The target was the PTS glucose transporter subunit IIA from Cutibacterium granulosum.

Target sequence: ATPADVPMGHGGPEPTSSDADQALIQITSPVAGRALPIEEVPDPVFSTGVVGQGIAIDPTSTTVVAPATGTVLTAPDSGHALGLKLDNGVELLIHIGIDTVELDGKGFDVHVKAGEAFRAGQPLVTFDPQIIKEAGYSNITPVLVTNGFAFTTVEGHPADTVTTESQVITVTR

Starting binder sequence: EEEEEEEDDEEEEEKKKRRRRRRKMMRMRILFMLAPLYNYVRGRKDKSSGEEADELEELLEMIRMMMLMYLIQL

The two are predicted to dock like this:
Amino acid sequence: ATPADVPMGHGGPEPTSSDADQALIQITSPVAGRALPIEEVPDPVFSTGVVGQGIAIDPTSTTVVAPATGTVLTAPDSGHALGLKLDNGVELLIHIGIDTVELDGKGFDVHVKAGEAFRAGQPLVTFDPQIIKEAGYSNITPVLVTNGFAFTTVEGHPADTVTTESQVITVTR
Amino acid sequence: EEEEEEEDDEEEEEKKKRRRRRRKMMRMRILFMLAPLYNYVRGRKDKSSGEEADELEELLEMIRMMMLMYLIQL
């Protein structure tokens, strides 16, 4: 009998080598920092997974970049959140900080608009973490797959340090 | 007079905090309702075909966009 407990999705992605490997989608971090399980987000809308699985980033950089090529679903002028449709089929919410809608755009510089196409690595929003902190809000940034039910699995990969080149979410078709 | 003004400012600030908390709770309740609705409609779409599947896909898109609209209010 084959080992039933071999965790194919545990511990991150393997190199692609066949058509079956095209079933894996790797999402890089949109911002450098510490990658945390979503259960550690100080907000139950994000931490319970009810609206999506993914990862949370405690940022050490100040520009959110596109993890892949795609189009903008929503980019409010307040700049605190982004909805993205990636060309790989993943739809992603990036919510910069917690309760940061209350800043009304203070500390955020939005570089894109709804409907706009973007390339992998393209700057989307620049933010000031000190303004967020001084307002009394957390900088913790959920990165959630909002169409996760379209896929077999969505798994976040916590890590002490990630860059914008680090894979933080694996999506299995 | 000066103490009275400080008490009025403190009361007004507390009222603002209560209003923000209520708005956030309403948004959270709506999101917690929309997510299971989305899953229900998706389940129906997965069991459908043709025009019905297309109509359910449009409904799924609308629900997803509504959820996104509420998520960006946090």
């Amino acid at each position: 009998a084959t080992p039933a407990d071999v965790p194919m999705g545990h511990g991150g992605p393997e190199p692609t080598s066949s058509d079956a490997d095209q079933a894996l989608i790797q999402i890089t971090s949109p911002v450098a920092g510490r990658a945390l399980p979503i259960e550690e987000v100080p907000d139950p809308v994000f931490s319970t997974g009810v609206v999506g699985q993914g990862i949370a980033i405690d940022p050490t950089s100040t520009t959110v970049v596109a993890p892949a090529t795609g189009t903008v679903l929503t980019a409010p002028d307040s700049g605190h959140a982004l909805g993205l449709k990636l060309d790989n089929g993943v739809e992603l919410l990036i919510h910069i900080g917690i309760d940061t809608v209350e800043l009304d755009g203070k500390g955020f510089d939005v570089h894109v608009k709804a409907g706009e196409a973007f390339r992998a690595g393209q700057p989307l929003v620049t933010f000031d973490p000190q303004i967020i902190k001084e307002a009394g809000y957390s900088n913790i940034t959920p990165v959630l797959v909002t169409n996760g039910f379209a896929f077999t699995t969505v798994e976040g990969h916590p890590a002490d340090t990630v860059t914008t080149e680090s894979q933080v979410i694996t999506v299995t078709r | 007079e000066e103490e009275e003004e400080e008490e009025d400012d403190e009361e007004e600030e507390e009222k603002k905090k209560r209003r923000r908390r209520r708005r956030k709770m309403m948004r959270m309740r709506i999101l917690f309702m929309l997510a299971p609705l989305y899953n229900y409609v998706r389940g129906r779409k997965d069991k459908s075909s043709g025009e019905e599947a297309d109509e359910l896909e449009e409904l799924l898109e609308m629900i997803r966009m509504m959820m996104l609209m509420y998520l960006i209010q946090l």

All structures and binding outcomes here came from computed predictions, and none was measured.

The first candidate was Arg20Thr + Arg23Phe + Tyr38Trp, in the binder's first helix. Arg20 had rested on the target's Glu102, Arg23 had grazed it, and Tyr38 had lain against the target's Phe149. Predicted binding was weaker, so the starting design remained the template. Thr20 and Trp38 kept those partners, while Phe23 found none. Removing positive charge beside a glutamate may have been the cost.

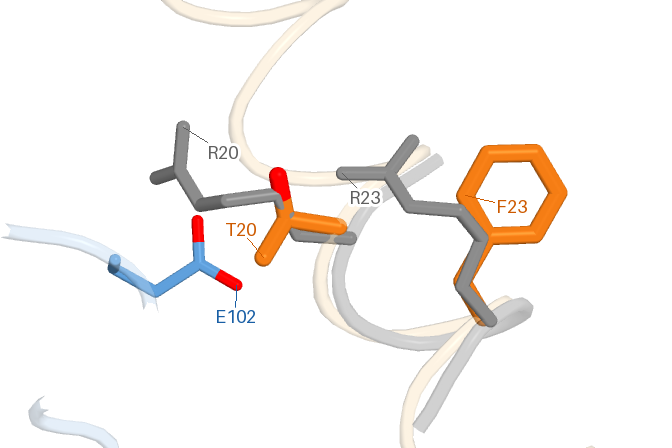
Arg20Thr and Arg23Phe near the target's Glu102, with old side chains gray, new ones orange and target residues blue. Here and below, any dashes link polar atoms that lie close in one sampled model; the text goes by what most predictions agree on, which may be fewer bonds.

Met67Arg replaced a second-helix residue that had no steady target contact. It ranked lower. The arginine hydrogen-bonded to the target backbone at Val50, Val51 and Thr146, but the binder's Met28 left the target's Pro44. Those bonds perhaps did not repay burying a charge beside valines.

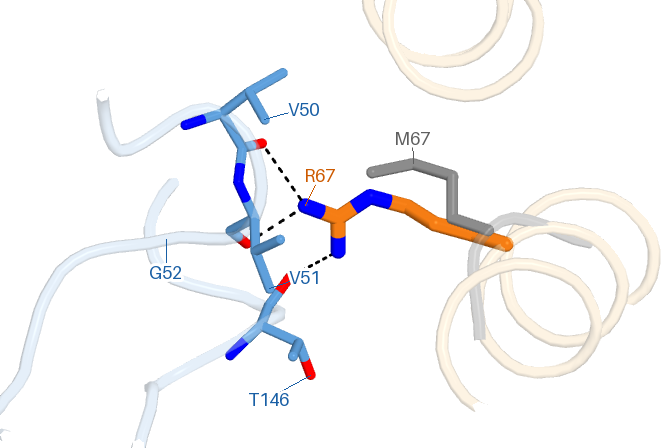
Met67Arg with the target's Val50, Val51 and Thr146.

Leu68Glu + Ile72Leu altered the same helix. Leu68 had packed against the target's Thr74, and Ile72 against its Pro76 and Ala81, with a backbone hydrogen bond to its His80. Predicted affinity decreased. Glu68 only brushed the threonine and Leu72 lost the alanine, suggesting poorer nonpolar cover of the target's strands.

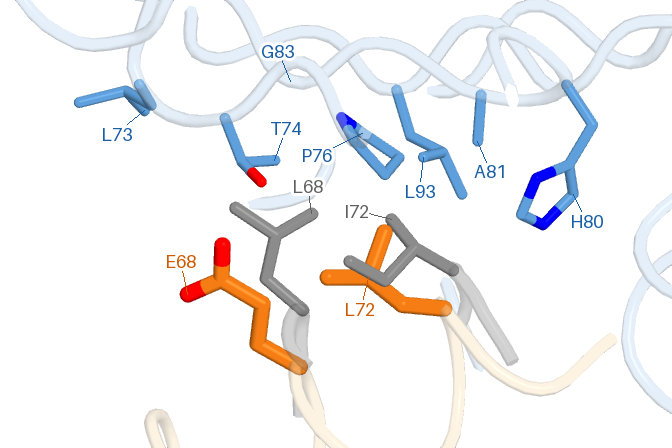
Leu68Glu and Ile72Leu with the target's Thr74, Pro76, His80 and Ala81.

In Arg23Tyr + Ala35Glu, the original arginine had grazed the target's Glu102 and the alanine had sat against its Val50. This candidate was far inferior by the score and gave no reliable pose. Forcing a larger, charged side chain against the valine was one plausible cause.

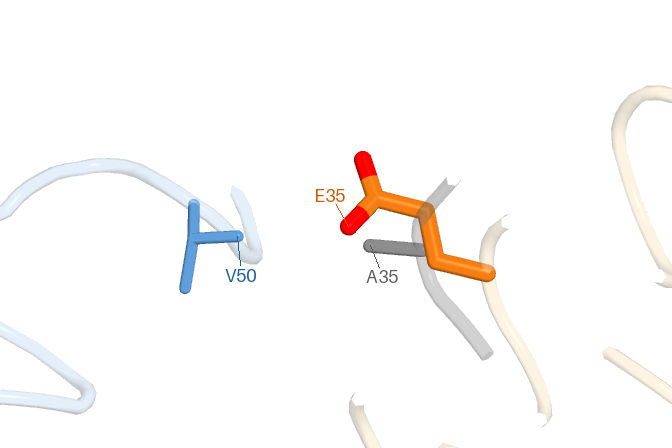
Ala35Glu with the target's Val50.

Leu68Phe enlarged the side chain lying on the target's Thr74. It was predicted to diminish binding. The ring moved onto the target's Leu73, Gly83, Leu93 and Thr146, and the binder's Arg42 hydrogen-bonded to the backbone of the target's Phe149. Despite its wider reach, phenylalanine apparently fitted less comfortably than leucine.

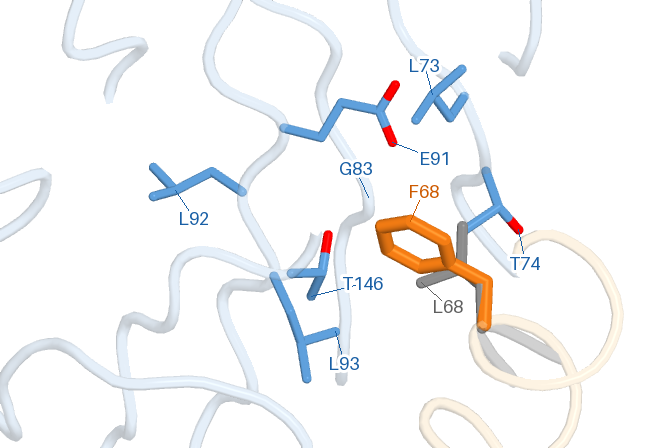
Leu68Phe with the target's Leu73, Thr74, Gly83, Leu93 and Thr146.

Next came Phe32Trp + Ala35Leu + Leu74Ser. Phe32 had covered the target's Val45 and Val50, and Ala35 also met that Val50. The C-terminal Leu74 had nestled against the target's Val45, Phe46 and His95, bonding backbone to backbone with its Asp99. Predicted binding was much weaker, with no trustworthy pose. Crowding at the valines, loss of the terminal leucine, or both could have been responsible.

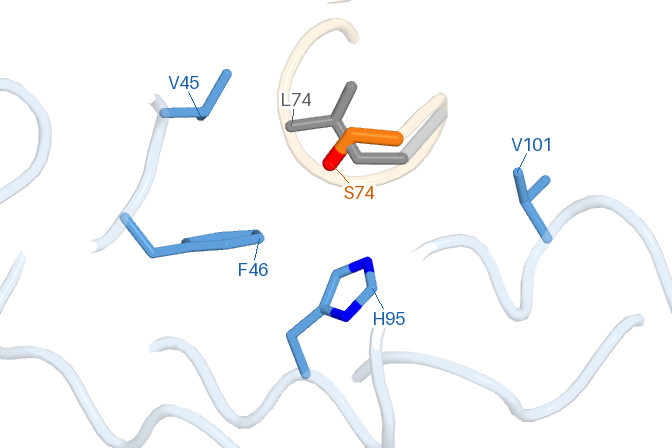
Leu74Ser with the target's Val45, Phe46 and His95.

Leu71Tyr changed a second-helix residue seated on the target's Val51 and Leu93. The candidate ranked lower. Tyrosine kept both and reached the target's Thr146, but the binder's Met28 came off the target's Pro44. The ring was probably too bulky for this hydrophobic site.

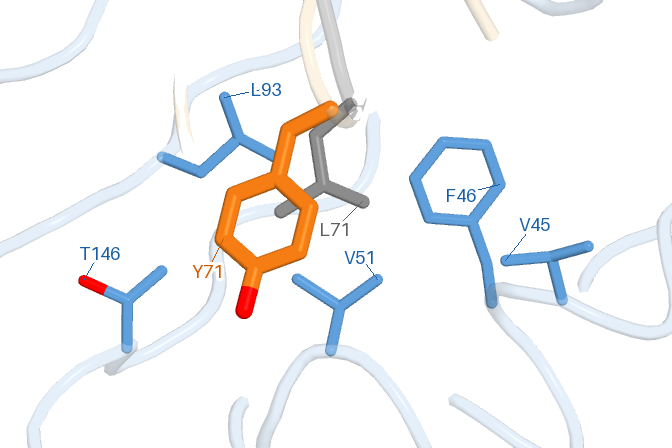
Leu71Tyr with the target's Val51, Leu93 and Thr146.

Arg20Tyr + Lys45Phe + Leu74Ile involved the arginine on the target's Glu102, a first-helix lysine without a steady partner, and the terminal leucine on the target's Val45, Phe46 and His95. Predicted affinity increased, and this became the template. Tyr20 lay across the target's Asp99, Val101 and Glu102, hydrogen-bonding to the aspartate, while Phe45 made no lasting contact. Ile74 retained the target's Val45 and Phe46, and its backbone bonded to the target's His80, His95 and Val101. A better-seated terminus or the tyrosine's broader contact may have helped, but neither was tested alone.

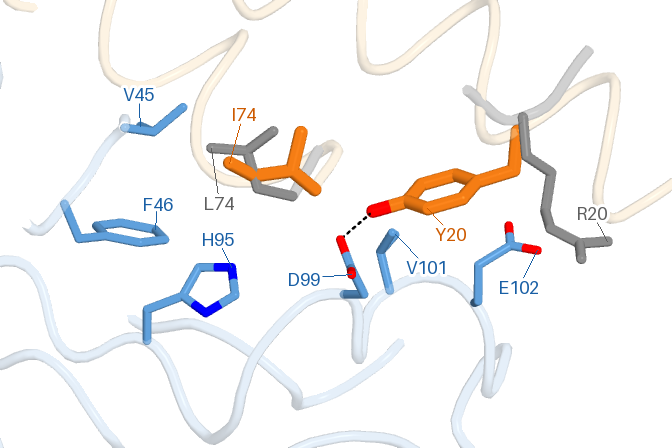
Arg20Tyr and Leu74Ile with the target's Val45, Phe46, His95, Asp99, Val101 and Glu102.

Met67Ile replaced a methionine that now just skimmed the target's Val50. It was superior by the score and was carried forward. Ile67 itself had no steady contact. Elsewhere, the binder's Arg19 and Arg23 formed salt bridges with the target's Glu102 and Asp99, respectively, as Tyr20 let go of the target's Asp99 and Val101. The benefit seemed indirect, perhaps because a compact side chain let the helices settle differently.

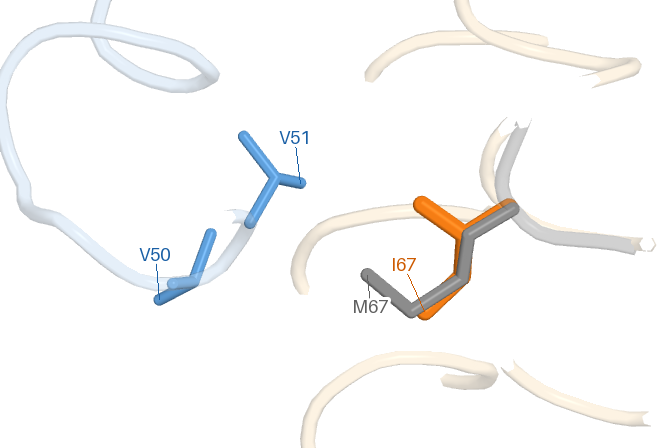
Met67Ile with the target's Val50 and Val51.

Arg19Met + Leu31Pro + Arg64Leu spanned both helices. Arg19 had paired with the target's Glu102, Leu31 had packed on its Pro44 and Val45, and Arg64 had bridged to its Glu91 while touching its Asn147 and Phe149. The candidate ranked far lower and could not be placed confidently. Proline, which tends to break helices, was the likeliest culprit, though it was not isolated.

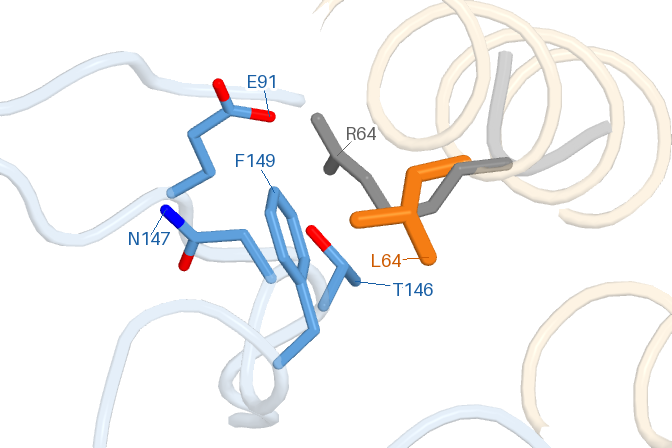
Arg64Leu with the target's Glu91, Asn147 and Phe149.

Ile72Val shortened the residue on the target's Pro76. Predicted binding was essentially unchanged, and the template kept isoleucine. Valine preserved that packing and the backbone bond to the target's His80, so the extra carbon appeared dispensable.

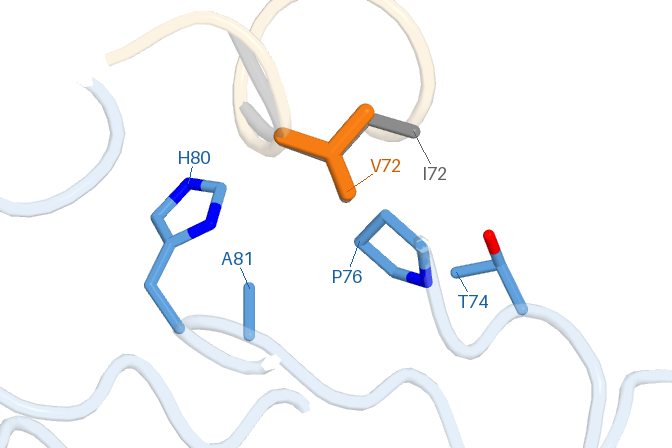
Ile72Val with the target's Pro76 and His80.

Arg19Gln + Ile67Met + Ile74Gly changed the partner of the target's Glu102, the noncontacting Ile67, and the side chain on the target's Val45 and Phe46. Predicted affinity fell sharply. The pose shifted, Gln19 lost contact, and Met67 leaned on the target's Val51. Gly74 bonded to the target backbone from Asp99 to Val101, which probably could not replace hydrophobic packing, although the lost salt bridge and restored methionine may also have mattered.

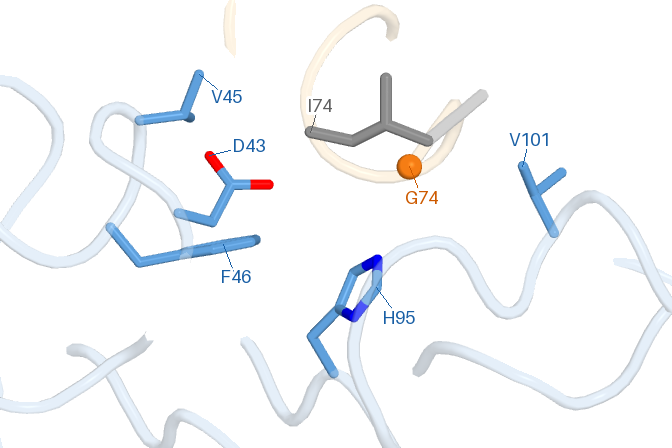
Ile74Gly with the target's Val45, Phe46 and Val101.

In Arg27Trp + Ile67His + Leu68Phe, Arg27 had bridged to the target's Asp43 and Asp99 and touched its Val45, Ile67 had no partner, and Leu68 had rested on its Thr74. This was inferior by the score. Trp27 made no steady contact, His67 met the target's Val51, and Phe68 again reached the target's Gly83, Leu93 and Thr146. Salt bridges from the binder's Arg19 and Arg23 were also lost, so poorer charge pairing may have compounded an already unfavorable phenylalanine.

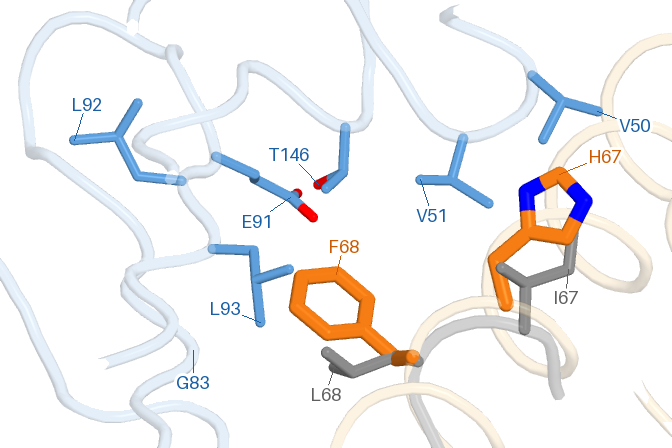
Ile67His and Leu68Phe with the target's Val51, Gly83, Leu93 and Thr146.

Ile30Lys + Leu68Met + Leu71Ile altered hydrophobic residues touching, respectively, the target's Val45, its Thr74, and its Phe46, Val51 and Leu93. Predicted binding was weaker. Lys30 disengaged, Met68 moved to the target's Leu93 and Thr146, and Ile71 kept the leucine's partners. Uncovering the target's Val45 could have contributed, as could salt bridges lost from the binder's Arg19 and Arg23.

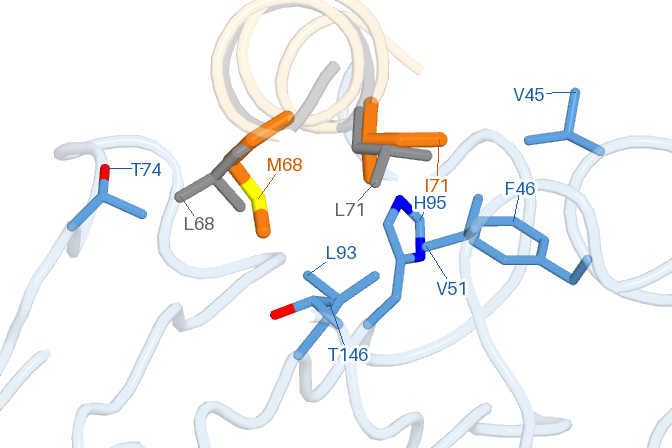
Leu68Met and Leu71Ile with the target's Phe46, Val51, Thr74, Leu93 and Thr146.

Ile74Lys put a charge in place of the terminal side chain on the target's Val45 and Phe46. It was predicted to diminish binding greatly. Lysine held no steady contact, and the binder's Arg19 and Arg23 lost salt bridges. As a lone substitution, it gave the clearest evidence that this position served as a hydrophobic anchor.

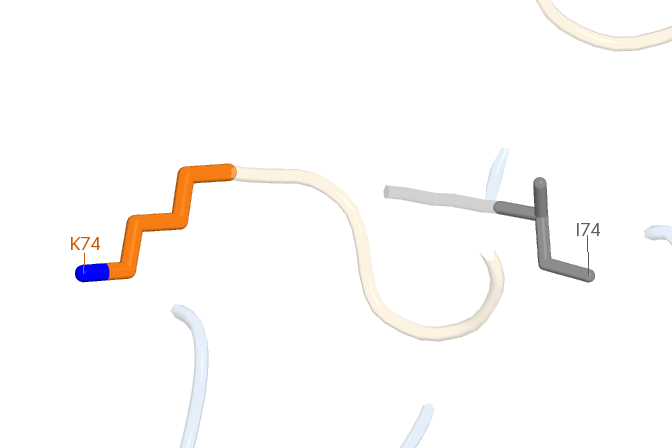
Ile74Lys, with the old binder laid onto the new pose and no target residues drawn.

Ile72Leu revisited the residue on the target's Pro76, this time alone. It ranked about level, leaving the template as it was. Leucine kept the proline contact and the backbone bond to the target's His80, and added the target's Thr74. This tolerance suggested that Leu68Glu had driven the earlier paired loss, albeit on a different template.

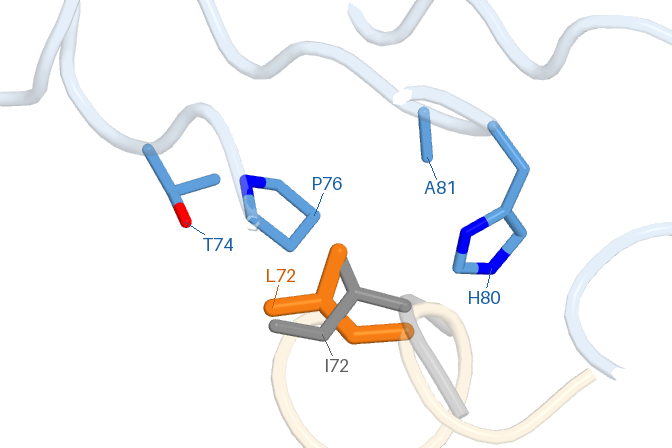
Ile72Leu with the target's Thr74, Pro76 and His80.

Gly43Ala + Arg64Val changed a noncontacting first-helix glycine and the arginine that bridged to the target's Glu91 and touched its Asn147 and Phe149. Predicted binding was stronger, and both substitutions entered the template. Val64 packed on the target's Thr146. The binder's Tyr38 and Glu61 settled onto the target's Phe149, and that glutamate no longer sat beside the target's like-charged Glu91. Closer packing and less repulsion may have outweighed the lost salt bridge, while Ala43, still away from the target, may have steadied its helix.

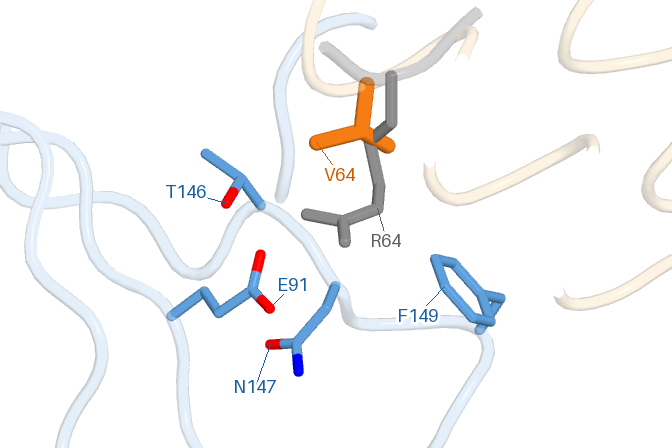
Arg64Val with the target's Glu91, Thr146, Asn147 and Phe149.

Glu12Lys + Arg23Lys + Asp46Asn changed two residues without steady contacts and Arg23, which had bridged to the target's Asp99 and Glu102 and packed on its Val101. Predicted affinity decreased. Lys12 and Asn46 made no lasting contact, and Lys23 kept only the glutamate bridge. Arginine's broad guanidinium group probably spanned the acidic pair better.

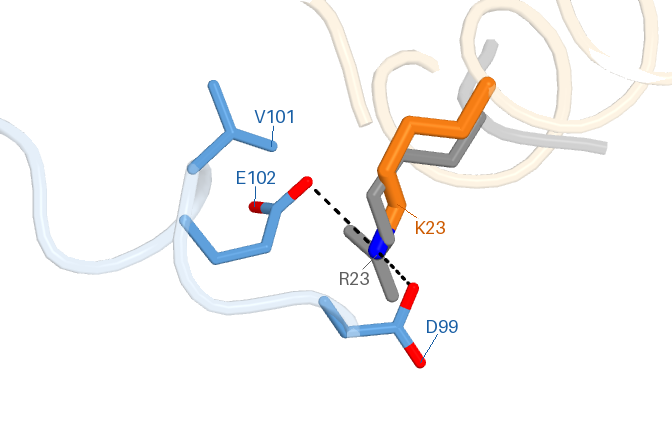
Arg23Lys with the target's Asp99, Val101 and Glu102.

The best design carried Arg20Tyr + Gly43Ala + Lys45Phe + Arg64Val + Met67Ile + Leu74Ile. It ranked far higher than the start, with a confidently predicted interface.

Final binder sequence: EEEEEEEDDEEEEEKKKRRYRRRKMMRMRILFMLAPLYNYVRARFDKSSGEEADELEELLEMIVMMILMYLIQI

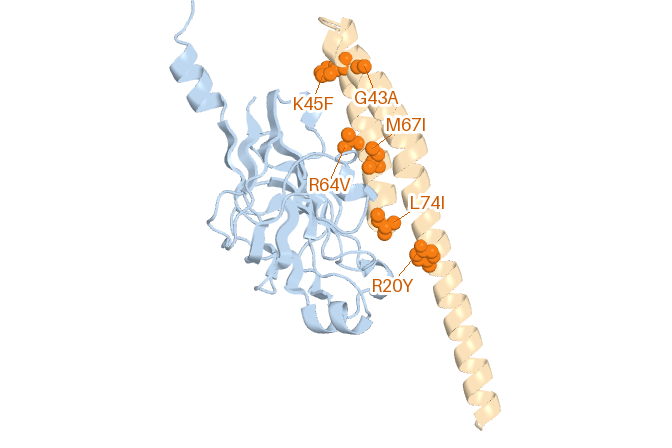
The whole final complex, with the target pale blue, the binder pale orange and side chains that differ from the start as orange spheres.

For this target, the predictions favored aliphatic side chains over the patch formed by its Val45, Phe46, Val50, Val51 and Leu93. The binder supplied Ile30, Leu31, a small Ala35, Leu71 and especially Ile74, whose backbone also bonded to the target's Thr100 and Val101. Leucine was preferred at binder position 68, on the target's Thr74, whereas position 72 accepted isoleucine, valine or leucine. Compact residues suited binder positions 64 and 67, and the binder's Tyr38, Arg42, Phe45, Glu57, Leu60 and Glu61 surrounded the target's Phe149. Arginines at binder positions 19, 23 and 27 complemented the target's acidic Asp43, Asp99 and Glu102.

The predictions disfavored aromatic rings at binder positions 68 and 71, arginine at 67 and lysine at 74, even where these added contacts elsewhere. Less certainly, because they came with other substitutions, they argued against enlarging Ala35, shrinking the terminal side chain, replacing the arginines at 19, 23 and 27, or putting proline in the first helix.